# Design review: a minibinder for acyl carrier protein

The target is acyl carrier protein from Streptomyces.

Target sequence: MAHAQHSPETVRTWLITCFAGHVRLPAQEIDPVRPFSDYGLNSVGSVGLAADIEDHCGVVVTADEMWDHPSVDALGLLIARKLADTPAGALDSAN

Starting binder sequence: MKPSRTEEELERLARIAGEIEELLVEAIRRGDDEEVRYWARLYRYVLKFTLIAIEKLAREAAAQ

Structure prediction before any mutation:
Amino acid sequence: MAHAQHSPETVRTWLITCFAGHVRLPAQEIDPVRPFSDYGLNSVGSVGLAADIEDHCGVVVTADEMWDHPSVDALGLLIARKLADTPAGALDSAN
Amino acid sequence: MKPSRTEEELERLARIAGEIEELLVEAIRRGDDEEVRYWARLYRYVLKFTLIAIEKLAREAAAQ
């Protein structure tokens, strides 16, 4: 994949797929508003998800933030907010 | 005395670190190199979060 910017929609779609892999379910079975723990994600799995988020998006999601945003929709909004706040990610930054 | 939110985070991270260490040791015992790399990567992530939380706790203490 080229160096395309992440949009809120691409983040959500990627996050659904990534999380589905962690809990070994098809992406279609993931309800974006249900807590990750309802699908059997434990604390170790949450760290794995946070690691994958940093590798994919370049944003750091701490353990505390994972616990406060425990669903695809909640975590996806947090990730999108962090991406929007990144100075290098602004389309018209500094110019 | 109630632990702060940051102290609770550190306690949780310590428990997660222990769980990953057990999984890493078991993967080493099985000779599963790919699993060893996975758990080692996650362990490095837990250490990163732990250091962030320790620095936050130090700042909280210095502000008093």

All structures and binding effects described here are computed predictions, not measurements.

## 1. Isoleucine in place of Arg41

With isoleucine in place of Arg41, the binder is predicted to underperform the starting design. On the binder's second helix, Arg41 forms salt bridges with target Asp52 and Asp55, rests against target Ala51 and hydrogen-bonds to its backbone. Isoleucine, shorter and uncharged, makes no lasting contact, which probably explains the loss.

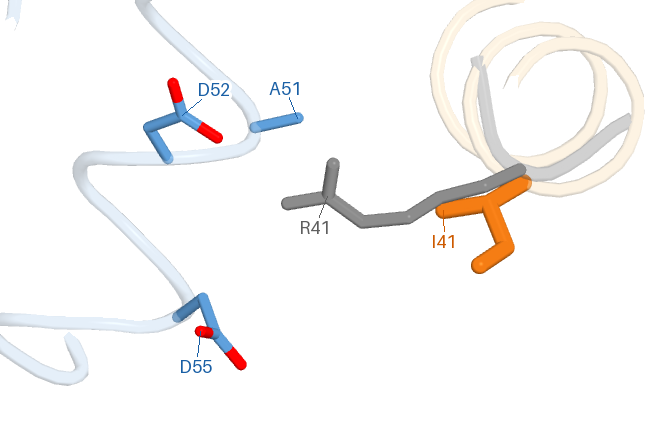
Isoleucine (orange) in place of binder Arg41 (gray), with target Ala51, Asp52 and Asp55 in blue. The close-ups each come from a single predicted structure, whose polar contacts are dashed; only those that persist from model to model count as bonds in the text.

## 2. Alanine in place of Arg41

With alanine in place of Arg41, predicted affinity falls below that of the starting design. A methyl group cannot reach the target's aspartates. Binder Tyr45 gains contact with target Ala50, including a backbone hydrogen bond, but this apparently does not make up for the lost arginine.

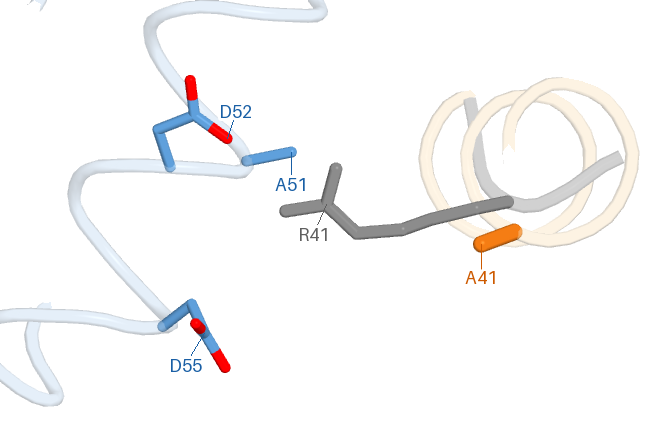
Alanine in place of binder Arg41, with target Ala51, Asp52 and Asp55.

## 3. Threonine in place of Tyr45

The mutant with threonine in place of Tyr45 is expected to bind more strongly than the starting design. On the second helix, tyrosine lies against target Ala51 and Glu54 and hydrogen-bonds to the latter. Threonine keeps Ala51 and trades Glu54 for target Val47, which binder Ile16 stops touching. A compact, branched side chain may fit this nonpolar patch better. The change is carried forward.

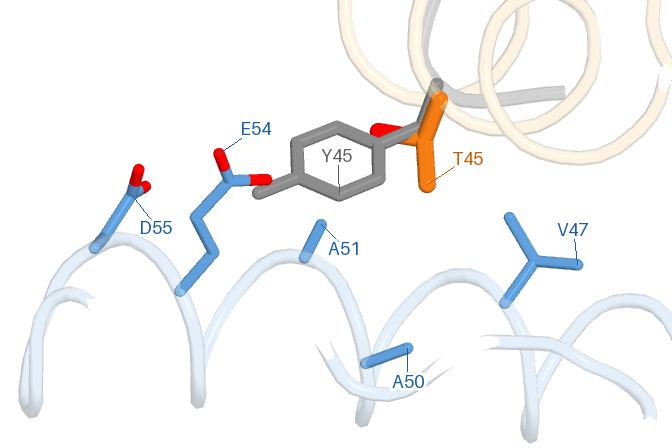
Threonine in place of binder Tyr45, with target Val47, Ala51 and Glu54.

## 4. Tyrosine in place of Arg41

The model suggests that tyrosine in place of Arg41 leaves affinity lower than in the best design so far. Tyrosine preserves both the packing and the backbone hydrogen bond with target Ala51, but loses the salt bridges to target Asp52 and Asp55. This points to positive charge as an important part of arginine's contribution.

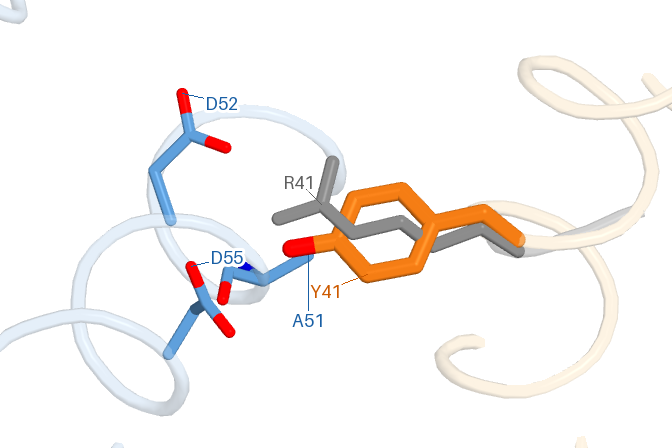
Tyrosine in place of binder Arg41, with target Ala51, Asp52 and Asp55.

## 5. Threonine in place of Ile16

If threonine were put in place of Ile16, predicted binding would be essentially untouched. Either side chain sits against target Ser43 and Val44 from the first helix, and binder Ile20 now reaches target Val47. The site seems to tolerate a smaller, more polar residue, but the best design so far keeps Ile16.

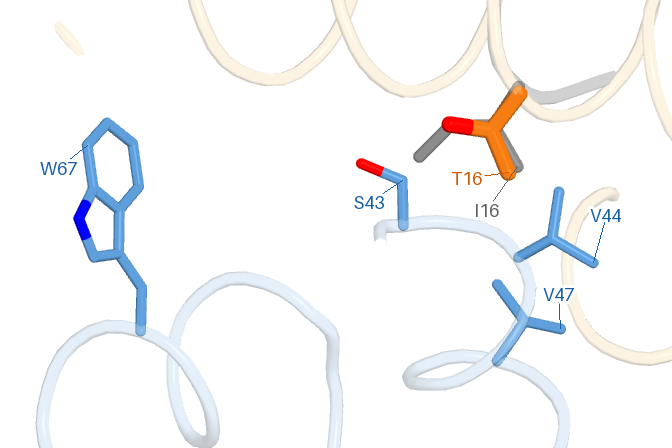
Threonine in place of binder Ile16, with target Ser43, Val44, Val47 and Trp67.

## 6. Glutamate in place of Ile16 and histidine in place of Arg41

With glutamate in place of Ile16 and histidine in place of Arg41, the binder is predicted to fall far short of the best design so far. Glu16 keeps target Ser43 and shifts from target Val44 to Val47. His41 touches target Ala51 and hydrogen-bonds to target Asp55, but forms no salt bridges. Adding negative charge while removing positive charge plausibly suits this acidic target poorly, though neither change is tested alone.

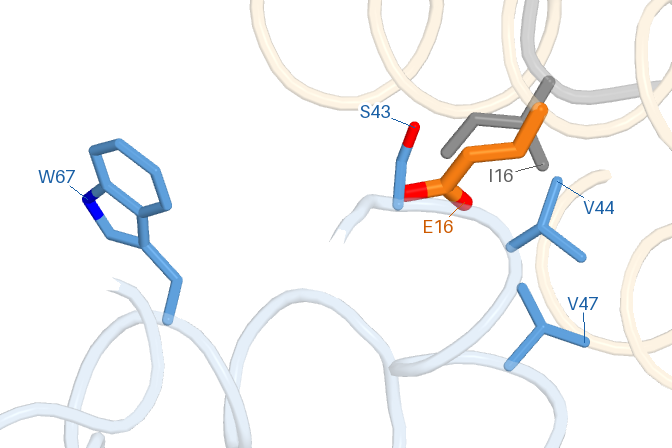
Glutamate in place of binder Ile16, with target Ser43, Val44, Val47 and Trp67.

## 7. Asparagine in place of Phe49

With asparagine in place of Phe49, computed affinity decreases. From the second helix, the phenyl ring covers target Ala50, Val61, Thr62 and Ala63. Asparagine packs only against Thr62 and hydrogen-bonds to the Ala63 backbone, while binder Glu9 loses touch with target Trp67. The new bond seems a poor exchange for hydrophobic contact.

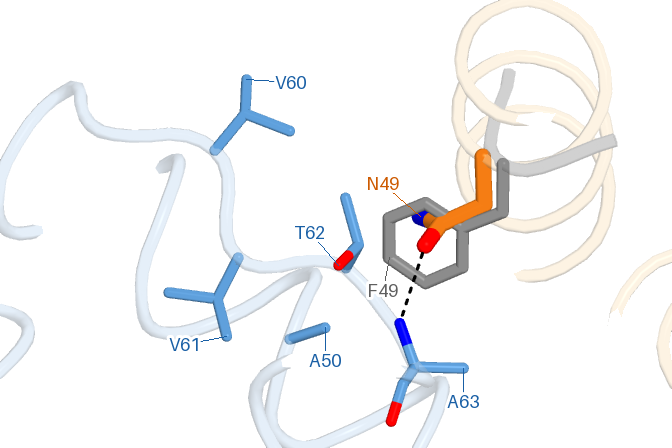
Asparagine in place of binder Phe49, with target Ala50, Val60, Val61, Thr62 and Ala63.

## 8. Tryptophan in place of Arg12 and threonine in place of Ile16

The mutant with tryptophan in place of Arg12 and threonine in place of Ile16 is expected to bind more strongly than the best design so far. On the first helix, Arg12 meets only target Trp67, whereas the broad indole also spans target Ser43, Ser46, Val47 and Ala63. Binder Thr16 and Glu19 gain hydrogen bonds to target Ser43, and binder Arg5 gains one to the backbone of target Asp64. Binder Ile20 picks up target Val47, and binder Phe49 gives up target Ala63.

Since Thr16 alone makes little difference, tryptophan is the likely driver, although the two may cooperate. Both changes are carried forward.

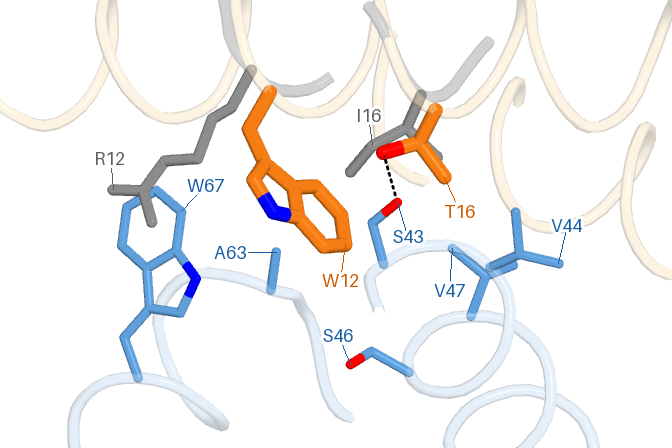
Tryptophan and threonine in place of binder Arg12 and Ile16, with target Ser43, Val44, Ser46, Val47, Ala63 and Trp67.

## 9. Aspartate in place of Glu55 and isoleucine in place of Lys56

The model suggests that aspartate in place of binder Glu55, together with isoleucine in place of Lys56, lowers affinity. Both sit late in the second helix. Neither acid at binder position 55 holds a target contact, and isoleucine loses the lysine's faint contact with target Asp64. Binder Arg5 gains contact with target Trp67. Removing a positive charge near Asp64 may matter, but the contacts do not clearly explain the result.

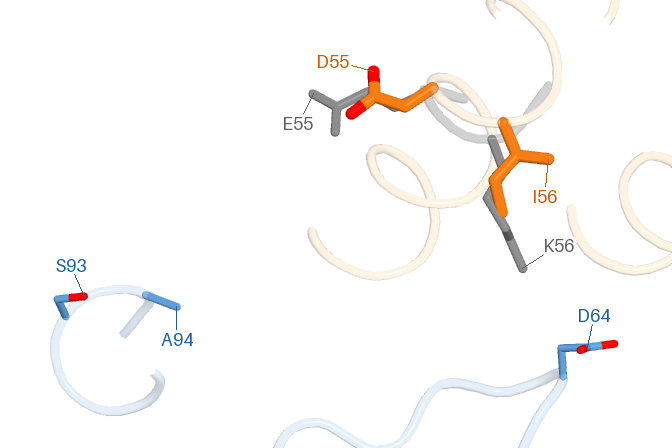
Aspartate and isoleucine in place of binder Glu55 and Lys56, with target Asp64, Ser93 and Ala94.

## 10. Asparagine in place of Val46

If asparagine were put in place of Val46, binding would be expected to stay about the same. Either residue meets target Val47 from the second helix, although binder Ile20 loses its own contact with that valine. Modest size may matter more here than hydrophobicity. Val46 stays.

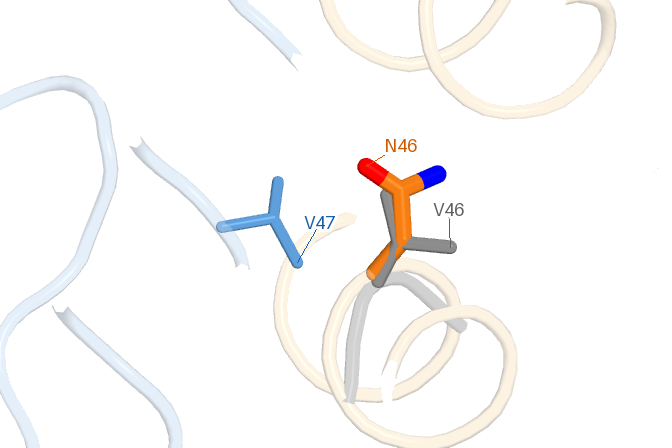
Asparagine in place of binder Val46, with target Val47.

## 11. Glutamate in place of Arg15

With glutamate in place of Arg15, the binder is predicted to perform like the best design so far. This first-helix position has no persistent target contact with either side chain, which probably explains why reversing its charge is tolerated. Arg15 stays.

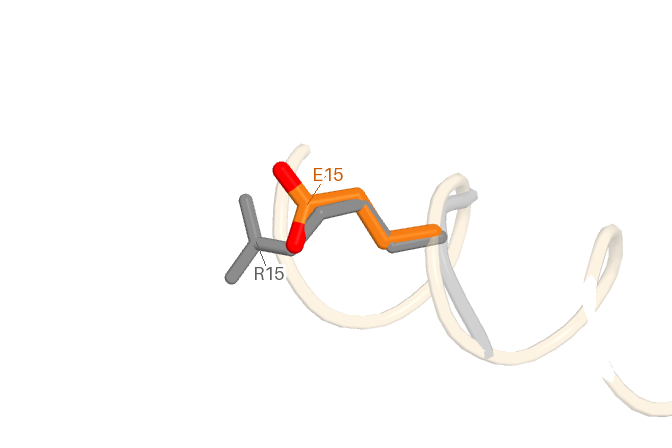
Glutamate in place of binder Arg15, with no target residue near enough to draw.

## 12. Leucine in place of Phe49

With leucine in place of Phe49, predicted affinity increases. Phenylalanine rests on target Ala50, Val61 and Thr62, while leucine only grazes these and target Val60 and Ala63. Binder Glu9 gains contact with Ala63. The lighter contacts at position 49 do not themselves explain the gain, though a smaller side chain that remains hydrophobic may let its neighbors settle better. The change is carried forward.

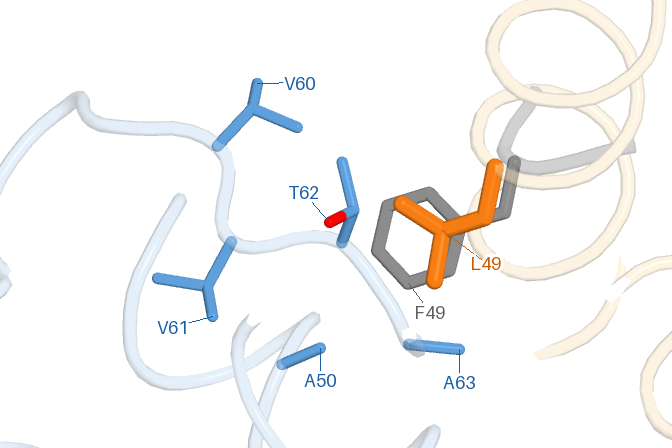
Leucine in place of binder Phe49, with target Ala50, Val60, Val61, Thr62 and Ala63.

## 13. Proline in place of Glu9

The mutant with proline in place of Glu9 is expected to bind more weakly than the best design so far. Glu9 lies against target Ala63, Asp64 and Trp67 and hydrogen-bonds to the Asp64 backbone, whereas proline retains only Trp67. Binder Leu13 picks up Ala63, but binder Arg5 loses its backbone hydrogen bond to target Asp64 and its salt bridges with target Asp64 and Asp68. Proline probably distorts the start of the first helix.

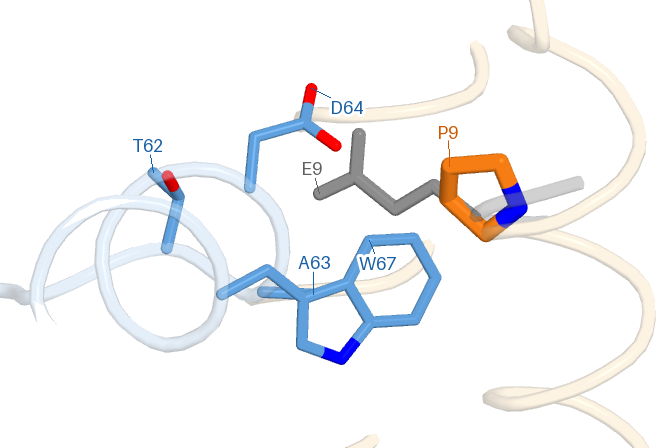
Proline in place of binder Glu9, with target Thr62, Ala63, Asp64 and Trp67.

## 14. Glutamine in place of Glu9

The model suggests that glutamine in place of Glu9 leaves affinity about where it is. Glutamine keeps the same packing, hydrogen-bonds to target Asp64 and removes the negative charge beside it. Losses elsewhere may offset that relief: binder Trp12 leaves target Val47, and binder Glu19 and Arg41 lose their hydrogen bonds to target Ser43 and Ala51, respectively. Glu9 stays.

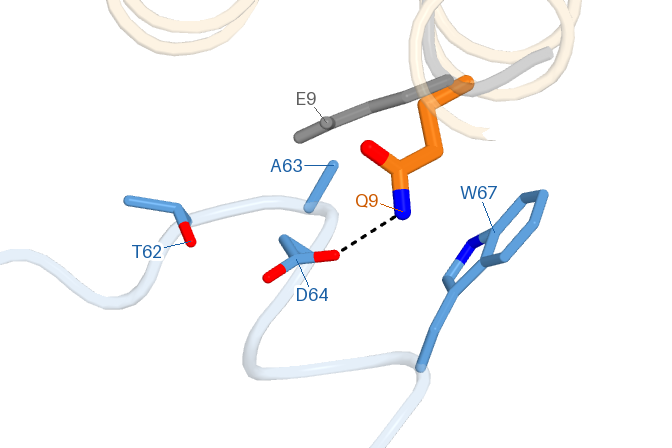
Glutamine in place of binder Glu9, with target Thr62, Ala63, Asp64 and Trp67.

## 15. Histidine in place of Val46

If histidine were put in place of Val46, predicted binding would be compromised. Histidine still touches target Val47, but binder Thr45 leaves that valine and hydrogen-bonds to target Glu54. Binder Thr16 loses its hydrogen bond to target Ser43, and binder Arg41 its packing against target Ala51. Because asparagine is tolerated here, the ring's bulk is a likelier cause than its polarity.

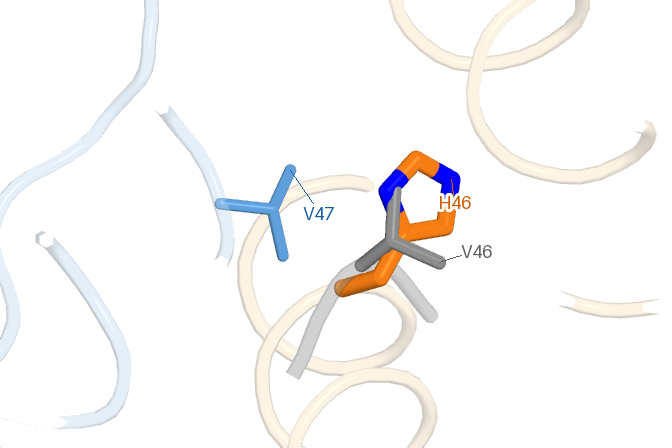
Histidine in place of binder Val46, with target Val47.

## 16. Phenylalanine in place of Glu8

With phenylalanine in place of Glu8, the binder is predicted to roughly match the best design so far. Both side chains merely brush target Trp67 from the first helix, so the position seems too peripheral for an aromatic ring to help. Glu8 stays.

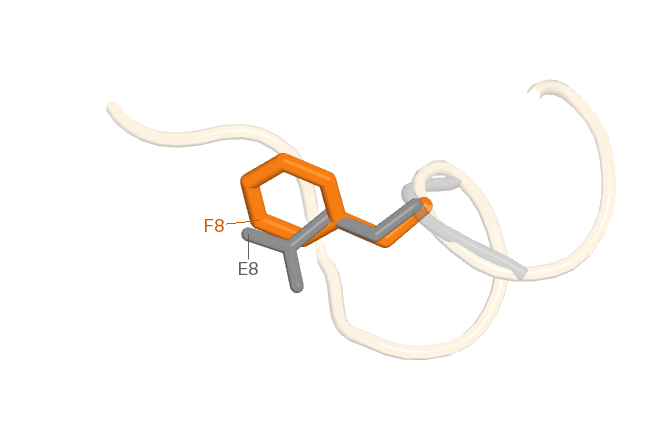
Phenylalanine in place of binder Glu8, with no target residue near enough to draw.

## 17. Lysine in place of Arg41 and tryptophan in place of Leu49

With lysine in place of Arg41 and tryptophan in place of Leu49, computed affinity decreases. Lysine keeps the salt bridges to target Asp52 and Asp55 but loses the backbone hydrogen bond to target Ala51. Trp49 presses against target Val47, Ala50, Val61, Thr62, Ala63 and Met66 and hydrogen-bonds to the Val61 backbone.

Meanwhile, binder Trp12 loses target Val47 and Ala63, and binder Glu9 loses its hydrogen bond to the backbone of target Asp64. The two binder tryptophans may compete for the same surface, but the effects of the two changes cannot be separated. Neither is kept.

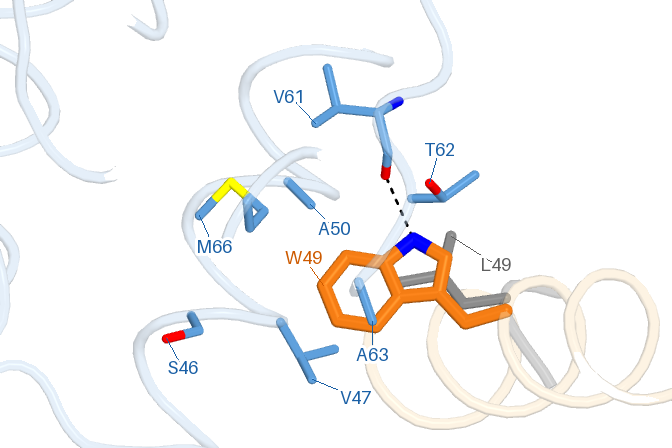
Tryptophan in place of binder Leu49, with target Val47, Ala50, Val61, Thr62, Ala63 and Met66.

## The resulting design and what the target favors

The best design overall is mutant 12, which carries Trp12, Thr16, Thr45 and Leu49 and is predicted to bind far better than the starting design.

Final binder sequence: MKPSRTEEELEWLARTAGEIEELLVEAIRRGDDEEVRYWARLYRTVLKLTLIAIEKLAREAAAQ

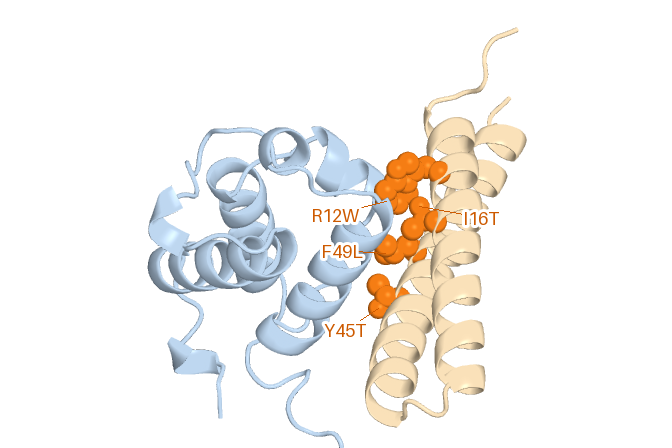
The whole final complex, with the target in pale blue, the binder in pale orange and the side chains that differ from the start as orange spheres.

The predictions favor a binder that covers the nonpolar surface around target Val44, Val47, Ala63 and Trp67 and meets the surrounding acids with positive charge. Tryptophan suits binder position 12, where it reaches from target Ser43 to Trp67. Binder Ile20, Trp39 and Leu42 add cover around the target valines, although they are never varied. Position 16 accepts isoleucine or threonine, and alongside Trp12 the threonine hydrogen-bonds to target Ser43.

Arginine is preferred at binder position 41, facing target Asp52 and Asp55. In the final model, binder Arg5 also pairs with target Asp64 and Asp68, binder Lys48 with target Glu54, and binder Lys56 with target Asp64. Along the middle of the second helix, the predictions favor modest size: threonine at 45, valine or asparagine at 46, and hydrophobic leucine at 49. Binder position 9 takes glutamate or glutamine, while the changes tried at 8 and 15 make little difference.

The predictions argue against uncharged residues at binder position 41, proline at 9, asparagine at 49, and bulky rings at 45, 46 or 49, even where a ring makes more extensive contact with the target.